User: The target is dephospho-CoA kinase: MIIGITGKNAAGKGELAEHLKSKGFVYFSLSDALRDEATKQGLDHSRDVLIKLGTEIRGKFGNGILAVKINEKISKLQNKDIVVDSIRNPGEIEELRKNDGFILIGVHTDSKIRFERLLNRGRTGDSKTFEEFEEHEKKENNDEGSGQQLDKCMGLVDKIINSNGTIEEANDGLDLYLDSLENQ

The starting nanobody, numbered sequentially along its chain, is: QVQLQESGGGLVQPGGSLRLSCSASGSFFSDSNMGWYRQALGKQRELVANIGSSGNPTYIDSVKGRFTISRDNAKNMVYLQMNSLKPEDTAVYFCNAEDSSDVYDRYYRKYWGQGTQVTVSS

In silico complex, binder last:
């Protein structure tokens, strides 16, 4: 089974990925394809360098290029359950759907709750108010220059998992959905 | 909040070996991206090795085949085994962690250790 996870920052994607890993899923992040490519080019892994590299290779090879590179790694595995994280572009989804039985999970949490999570973790960056947070996210979510199209990705999911509540509730929702697929 | 502490540096002759350890404490997630960087005197800090949460390592060409990065999530430890050491490996080595593997997560936090000196001299 190959599961992709998409969603906005602080929506609970990492916790769902940890839950799948605890069930024996092999984890891949599309951002690891950026790190691998930066290493091949003799570049460091600072975020500014990686984001610039991502823009360059998407421009040259298409918006799905990170997923192409991760699919190469997936093709070397046999009979493994796989979770793919850091999905942020429809072109990446298109490439991942070439895997038979690929399922895309969208993780949704209300923006106020996500902002409060970031505040509680000390991870608000430059956004000091909820209004600043919303403004920065709106711009970021539809930045074709960086290949970020999260709103479009959420429109392409097979299932939305609501993560407004506890981690346990979101994990239970995912488990119920996966169990329903086995019974079809 | 994560705190990183390196150990295992020292003085060694060319051809020798050292094993660096990095202990992570605090609220640390197994999906963190971790790595080792080094900074030689008068040079910029450079990547040496990276390891994602799945245990997939990457290396710069100059250390490939000589260095091995590994991760023990149960102990919150990252290691760098350095074999066949050369004088050009002399540097301060830093452990690095990011609490999100997603490069485009602008709200991630980055953590650095204080560094450990590795000196390779004849």
């Amino acid at each position: 089974m190959i599961i992709g996870i998409t969603g906005k920052n602080a929506a609970g994607k990492g916790e769902l990925a940890e839950h799948l890993k605890s069930k024996g899923f092999v984890y891949f992040s599309l951002s690891d394809a950026l790190r691998d490519e930066a290493t091949k080019q003799g570049l460091d892994h600072s975020r500014d360098v990686l984001i610039k590299l991502g823009t360059e290779i998407r421009g040259k090879f298409g918006n799905g290029i990170l997923a192409v590179k991760i699919n190469e790694k997936i093709s070397k595995l046999q009979n493994k359950d796989i979770v793919v994280d850091s999905i942020r572009n429809p072109g990446e989804i298109e490439e991942l759907r070439k895997n038979d039985g690929f399922i895309l999970i969208g993780v949704h949490t209300d923006s106020k709750i996500r902002f409060e999570r970031l505040l509680n973790r000390g991870r608000t960056g430059d956004s000091k108010t909820f209004e600043e947070f919303e403004e920065h996210e709106k711009k970021e979510n539809n930045d074709e220059g960086s290949g970020q199209q999260l709103d479009k990705c959420m429109g392409l999911v097979d299932k939305i998992i609501n993560s407004n509540g506890t981690i346990e509730e979101a994990n239970d929702g995912l488990d119920l959905y996966l169990d329903s697929l086995e019974n079809q | 909040q994560v705190q990183l502490q390196e150990s295992g540096g020292g003085l060694v002759q060319p051809g020798g070996s050292l094993r660096l350890s990095c202990s992570a404490s605090g609220s640390f997630f197994s999906d963190s991206n971790m790595g080792w960087y080094r900074q030689a005197l008068g040079k910029q800090r450079e990547l040496v090795a990276n390891i994602g949460s799945s245990g997939n390592p990457t290396y710069i060409d100059s250390v490939k085949g000589r260095f091995t990065i590994s991760r023990d999530n149960a102990k919150n430890m990252v290691y760098l085994q350095m074999n066949s050491l050369k004088p050009e490996d002399t540097a301060v080595y830093f452990c690095n962690a990011e609490d999100s593997s997603d490069v485009y997560d602008r709200y991630y936090r980055k953590y650095w250790g204080q560094g450990t000196q590795v000196t390779v001299s004849s």

Advisor: All structures and binding effects discussed here are computed predictions, not experimental measurements.

User: What does Tyr107Asp do in the binder's CDR3?

Advisor: Tyr107 rests against the target's Asn9, Leu118, Thr124 and Phe133, and makes a backbone hydrogen bond with Arg123. The substitution is computed to be unfavorable, so the starting design remains the parent sequence. Asp107 touches only Arg123, and its short side chain probably cannot replace the surface the ring covered.

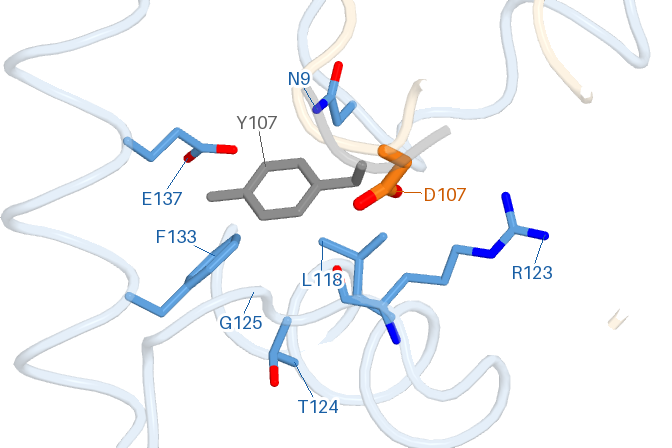
Tyr107Asp near the target's Leu118, Arg123 and Phe133, with the old side chain gray, the new one orange and target residues blue. In every panel, a dashed line is a polar contact in that particular model; the text counts only contacts that most of the models share.

User: And the longer acid, Tyr107Glu?

Advisor: This removes the same ring from beside the target's Leu118 and Phe133, and is computed to be strongly unfavorable. The variant has no reliable predicted binding pose, so contacts cannot explain why it fares worse than aspartate.

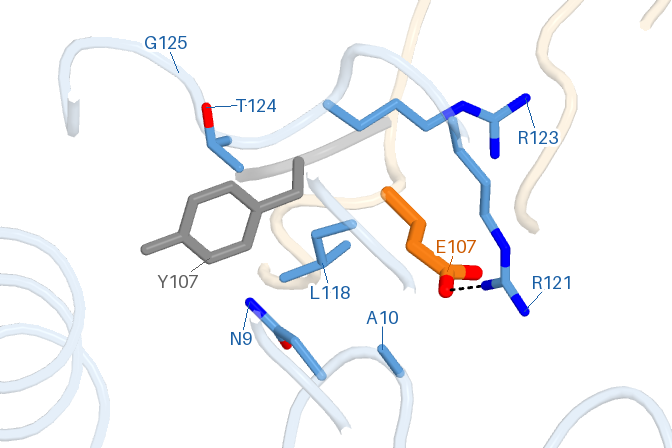
Tyr107Glu with the target's Leu118, Arg121 and Arg123.

User: What if Tyr107Asp comes with Asn33Ser, Asp99Ser and Arg106Glu?

Advisor: Besides the ring's contacts, this involves Asn33 in CDR1, which touches the target's Arg35, and two CDR3 residues: Asp99, salt-bridged to the target's Arg123, and Arg106, lying against its Glu140. The combination is computed to be unfavorable.

Ser33 hydrogen-bonds to Arg35, and Asp107 touches Leu118 and pairs with Arg123. However, Ser99 only grazes Arg123, and Glu106 brings a negative charge near Glu140. The lost Asp99 salt bridge and the repulsion may contribute, but the effects cannot be separated.

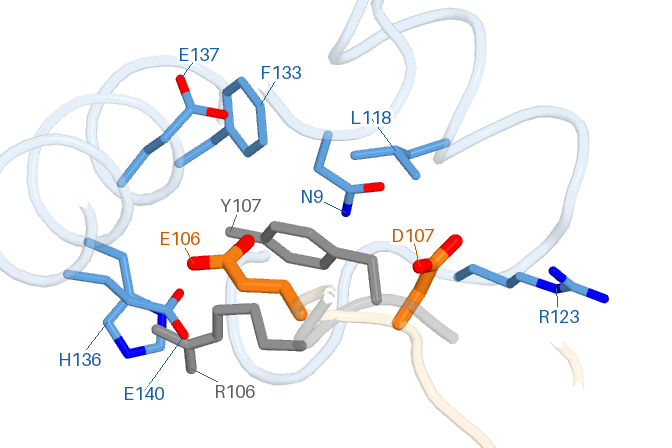
Tyr107Asp and Arg106Glu with the target's Leu118, Arg123 and Glu140.

User: How does Thr58Lys in CDR2 fare?

Advisor: Thr58 just brushes the target's Asp36, Thr39 and His45. Lysine here is computed to be unfavorable. It lies against Asp36 and Thr39 without forming a salt bridge, so it may be confining a charge for little return. Contacts elsewhere are both gained and lost, leaving the cause uncertain.

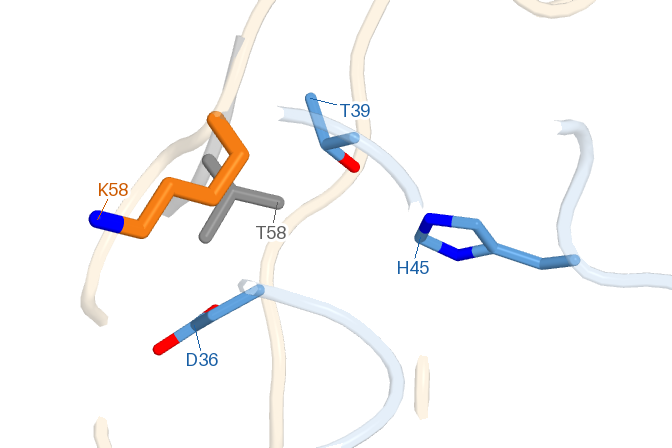
Thr58Lys with the target's Asp36, Thr39 and His45.

User: What about Asp31Leu, Arg106Glu, Tyr107Asp and Tyr108Phe together?

Advisor: Asp31 in CDR1 makes only glancing contact with the target's Gly14 and Lys21, while Tyr108 in CDR3 leans on its Arg47. Arg106 and Tyr107 start as before. This variant is computed to be favorable and becomes the parent sequence.

Leu31 nestles against the target's Gly14, Ala17, Glu18 and Tyr27, and Phe108 keeps the Arg47 contact. Glu106 hydrogen-bonds to His136, though it remains near Glu140. Asp107 forms a salt bridge with Arg121 and keeps the backbone bond to Arg123. Leucine plausibly suits its patch better than an acid beside Glu18, but no variant isolates it. Tyr107Asp, unfavorable alone, is at least tolerated in this company.

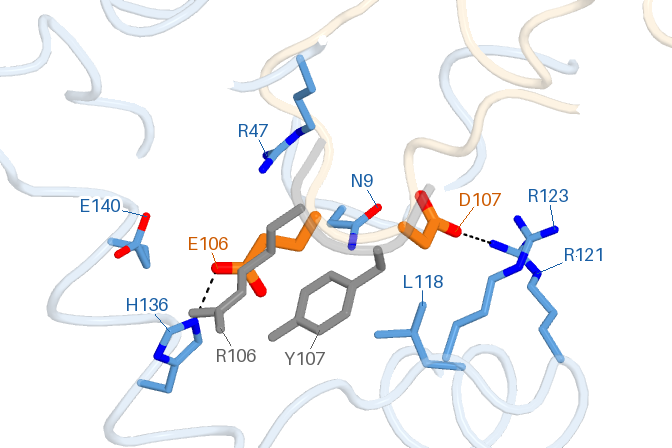
Tyr107Asp and Arg106Glu with the target's Arg121, Arg123, His136 and Glu140.

User: On that new parent, what does Ser101Gly do?

Advisor: Ser101 in CDR3 touches and hydrogen-bonds to the target's Tyr27, and makes backbone hydrogen bonds with Ser29 and Arg35. Removing its side chain is computed to be favorable, and Gly101 joins the parent sequence.

Both backbone bonds survive, and the binder's Ser54 gains a hydrogen bond to the backbone of Tyr27. Glycine may let the loop settle more comfortably where space is limited.

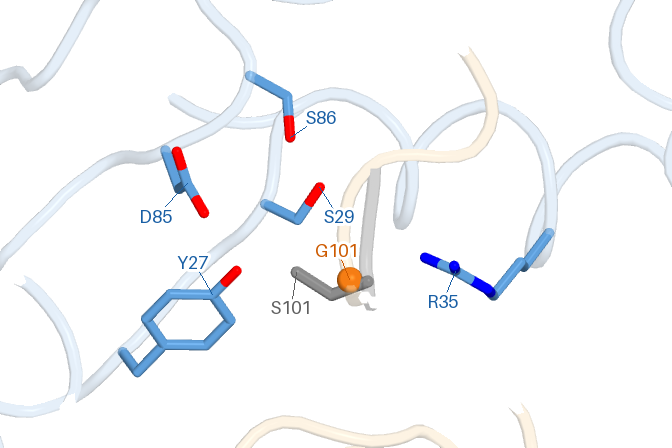
Ser101Gly with the target's Tyr27, Ser29 and Arg35.

User: And glycine further along the loop, Tyr104Gly?

Advisor: Tyr104 sits among the target's Leu34, Ile51, Arg58, Arg88 and Gln148, hydrogen-bonding to Arg58 and, through the backbone, to Arg47. The substitution is computed to be unfavorable and is dropped.

Of those contacts, Gly104 keeps only the backbone bond. The binder's Val103 picks up Arg47 and Ile51, but apparently cannot compensate for a ring that both fills the pocket and offers a polar tip.

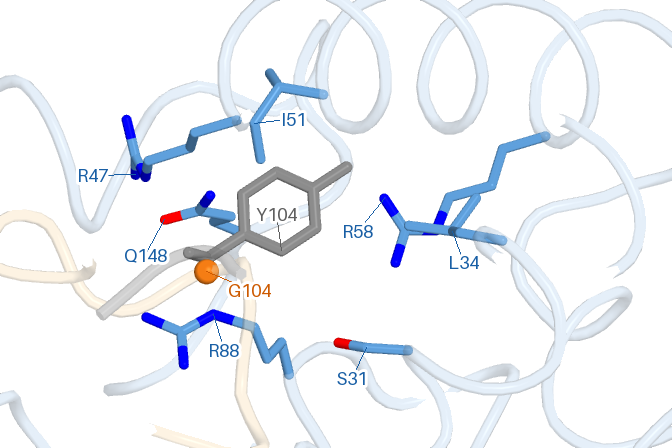
Tyr104Gly with the target's Leu34, Ile51, Arg58 and Arg88.

User: What does Asn33Ser do by itself?

Advisor: Asn33 lies against the target's Arg35. The change is computed to be neutral, and the parent sequence stands. Ser33 keeps that contact, suggesting that either small polar residue serves.

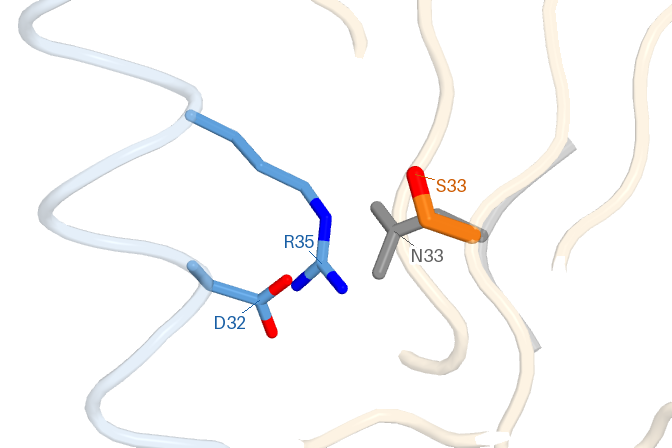
Asn33Ser with the target's Asp32 and Arg35.

User: How about Asn56Thr in CDR2?

Advisor: Asn56 has no consistent contact with the target. Threonine makes no appreciable computed difference and is not adopted. It does not engage the target either, which probably explains the indifference.

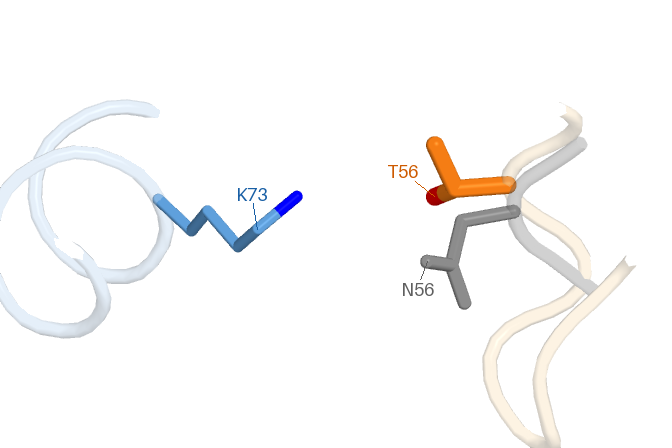
Asn56Thr with the target's Lys73.

User: What happens with Glu98Gln in CDR3?

Advisor: In the parent sequence, Glu98 forms a salt bridge with the target's Arg35. The amide is computed to be strongly unfavorable, so glutamate stays.

Gln98 still hydrogen-bonds to Arg35 and adds a bond to the backbone of His45, while the binder's Leu31 loses touch with the target's Ala17. Since the two side chains have similar shapes, the likely cost is the missing charge in an arginine-rich part of the target.

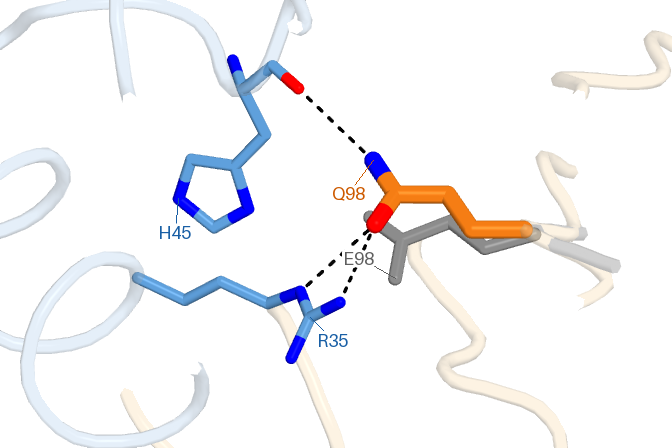
Glu98Gln with the target's Arg35 and His45.

User: And Phe28Tyr in CDR1?

Advisor: The binder's Phe28 makes no lasting contact with the target. Adding the hydroxyl is computed to be neutral, so phenylalanine is retained. Tyr28 likewise finds no partner across the interface.

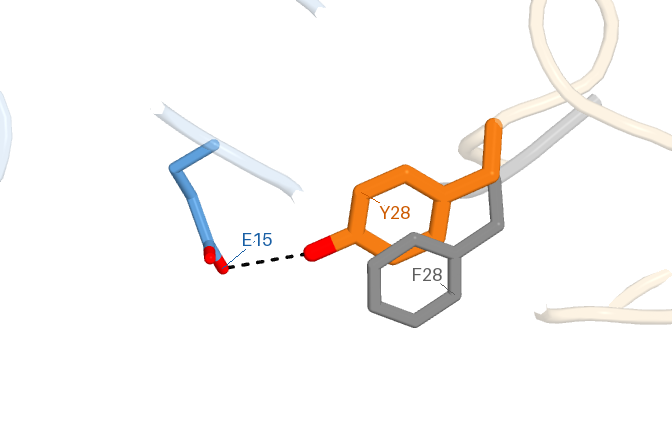
Phe28Tyr with the target's Glu15.

User: What about combining Asn50Asp, Ser54Asn, Gly101Arg and Tyr104Ile?

Advisor: In CDR2, Asn50 touches the target's His45 and Ser54 bonds to its Tyr27 backbone. In CDR3, Gly101 makes backbone bonds with the target's Ser29 and Arg35, and Tyr104 fills its pocket. Together the substitutions are computed to be strongly unfavorable, and none is kept.

The binder shifts position, and Asp50 and Asn54 fall out of contact. Arg101 pairs with the target's Asp85 but approaches the positive Lys13 and loses glycine's backbone bonds. Ile104 touches Leu50, Ile51 and Arg88 but lacks the bond to Arg58. The binder's Ser30 and Leu31 also lose contacts. Crowding at 101 and loss of the ring are plausible causes, though neither is isolated here.

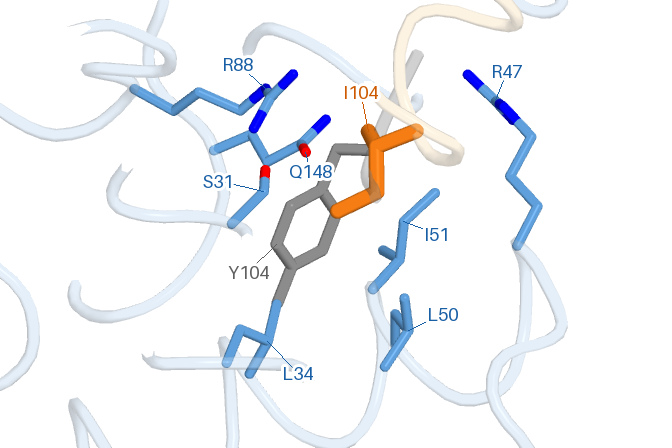
Tyr104Ile with the target's Leu50, Ile51 and Arg88.

User: What does Ser54Asp do alone?

Advisor: Ser54 hydrogen-bonds to the backbone of the target's Tyr27. Aspartate is computed to be unfavorable, leaving the parent sequence as it is.

Asp54 trades that bond for contact with the target's Phe28 and a salt bridge with Lys73. These gains do not explain the result, although the new pairing may not repay the cost of stripping water from a carboxylate.

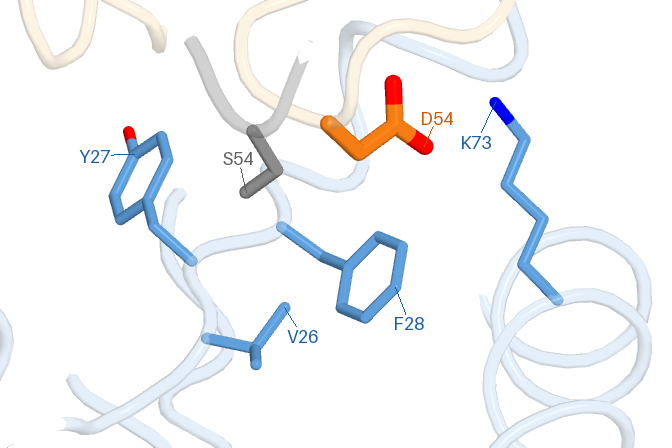
Ser54Asp with the target's Tyr27, Phe28 and Lys73.

User: How does Lys110Thr in CDR3 fare?

Advisor: Lys110 only skims the target's His45 and Ser46. The variant is computed to be about level with the parent sequence and is not carried forward. Thr110 loses those light contacts, which presumably contribute little, while the binder's framework Tyr37 comes to touch the target's Asp44.

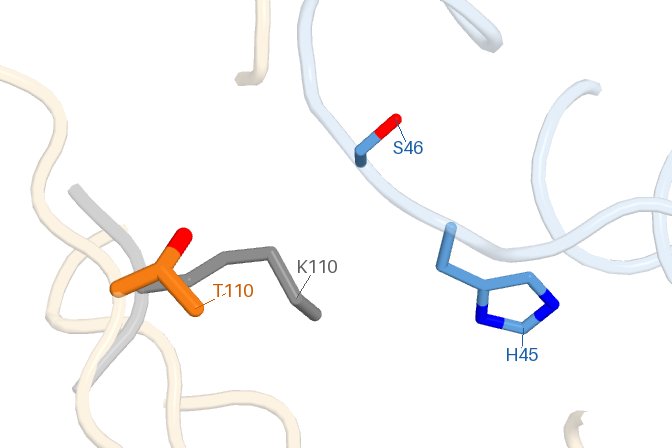
Lys110Thr with the target's His45 and Ser46.

User: And Gly52Ala in CDR2?

Advisor: Gly52 has no regular contact with the target. The added methyl group is computed to be favorable, and Ala52 enters the parent sequence.

Alanine itself only grazes the target's Asp32. Next door, the binder's Ser53 gains a hydrogen bond to Lys21 and contact with Tyr27, while Ser54 gives up its bond to the Tyr27 backbone. The benefit may be indirect, with alanine restricting the loop to a shape that presents Ser53 well.

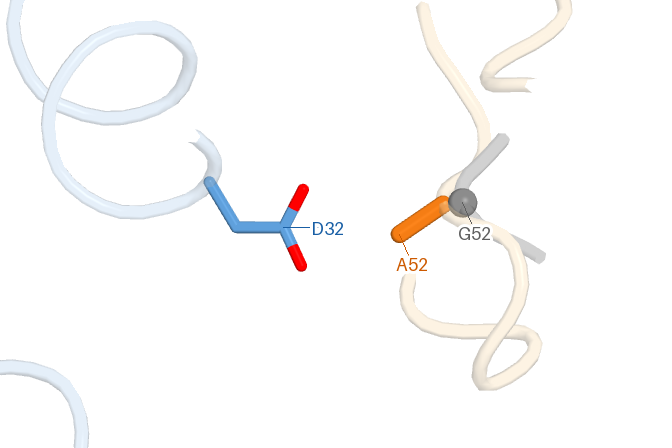
Gly52Ala with the target's Asp32.

User: Which design is best overall?

Advisor: The one carrying Asp31Leu, Gly52Ala, Ser101Gly, Arg106Glu, Tyr107Asp and Tyr108Phe. It is computed to be far more favorable than the starting design, with a confidently predicted interface.

Its sequence is: QVQLQESGGGLVQPGGSLRLSCSASGSFFSLSNMGWYRQALGKQRELVANIASSGNPTYIDSVKGRFTISRDNAKNMVYLQMNSLKPEDTAVYFCNAEDSGDVYDEDFRKYWGQGTQVTVSS

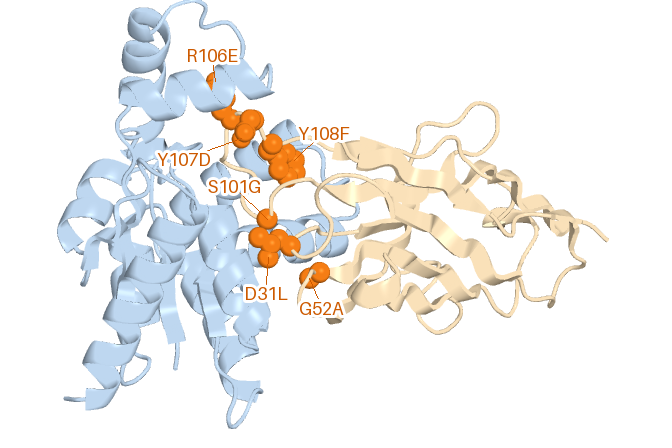
The whole final complex, with the target pale blue, the binder pale orange and side chains that differ from the start as orange spheres.

User: What does this target want from a binder?

Advisor: The predictions favor an acidic CDR3 facing the target's basic residues. The clearest evidence is for a negative charge at binder position 98, paired with the target's Arg35, and a tyrosine at 104, filling the pocket by Leu34 and Ile51 and bonding to Arg58. The binder's Asp99 pairs with the target's Arg123, and Asp102 and Asp105 with Lys13 and Arg88, while Val103 rests against Ser31 and Leu50. None of these four is tested individually.

Small residues are favored where loop shape seems to matter: glycine at 101, alanine at 52, and serine over aspartate at 54. Leu31, Glu106, Asp107 and Phe108 are supported only as a set. Binder positions 28, 33, 56 and 110 tolerate the substitutions tried.

The predictions argue against neutralizing Glu98, removing the ring at 104, placing lysine at 58, or swapping Tyr107 for an acid on its own. Arginine at 101 is suspect too, and a new salt bridge alone does not ensure better predicted binding.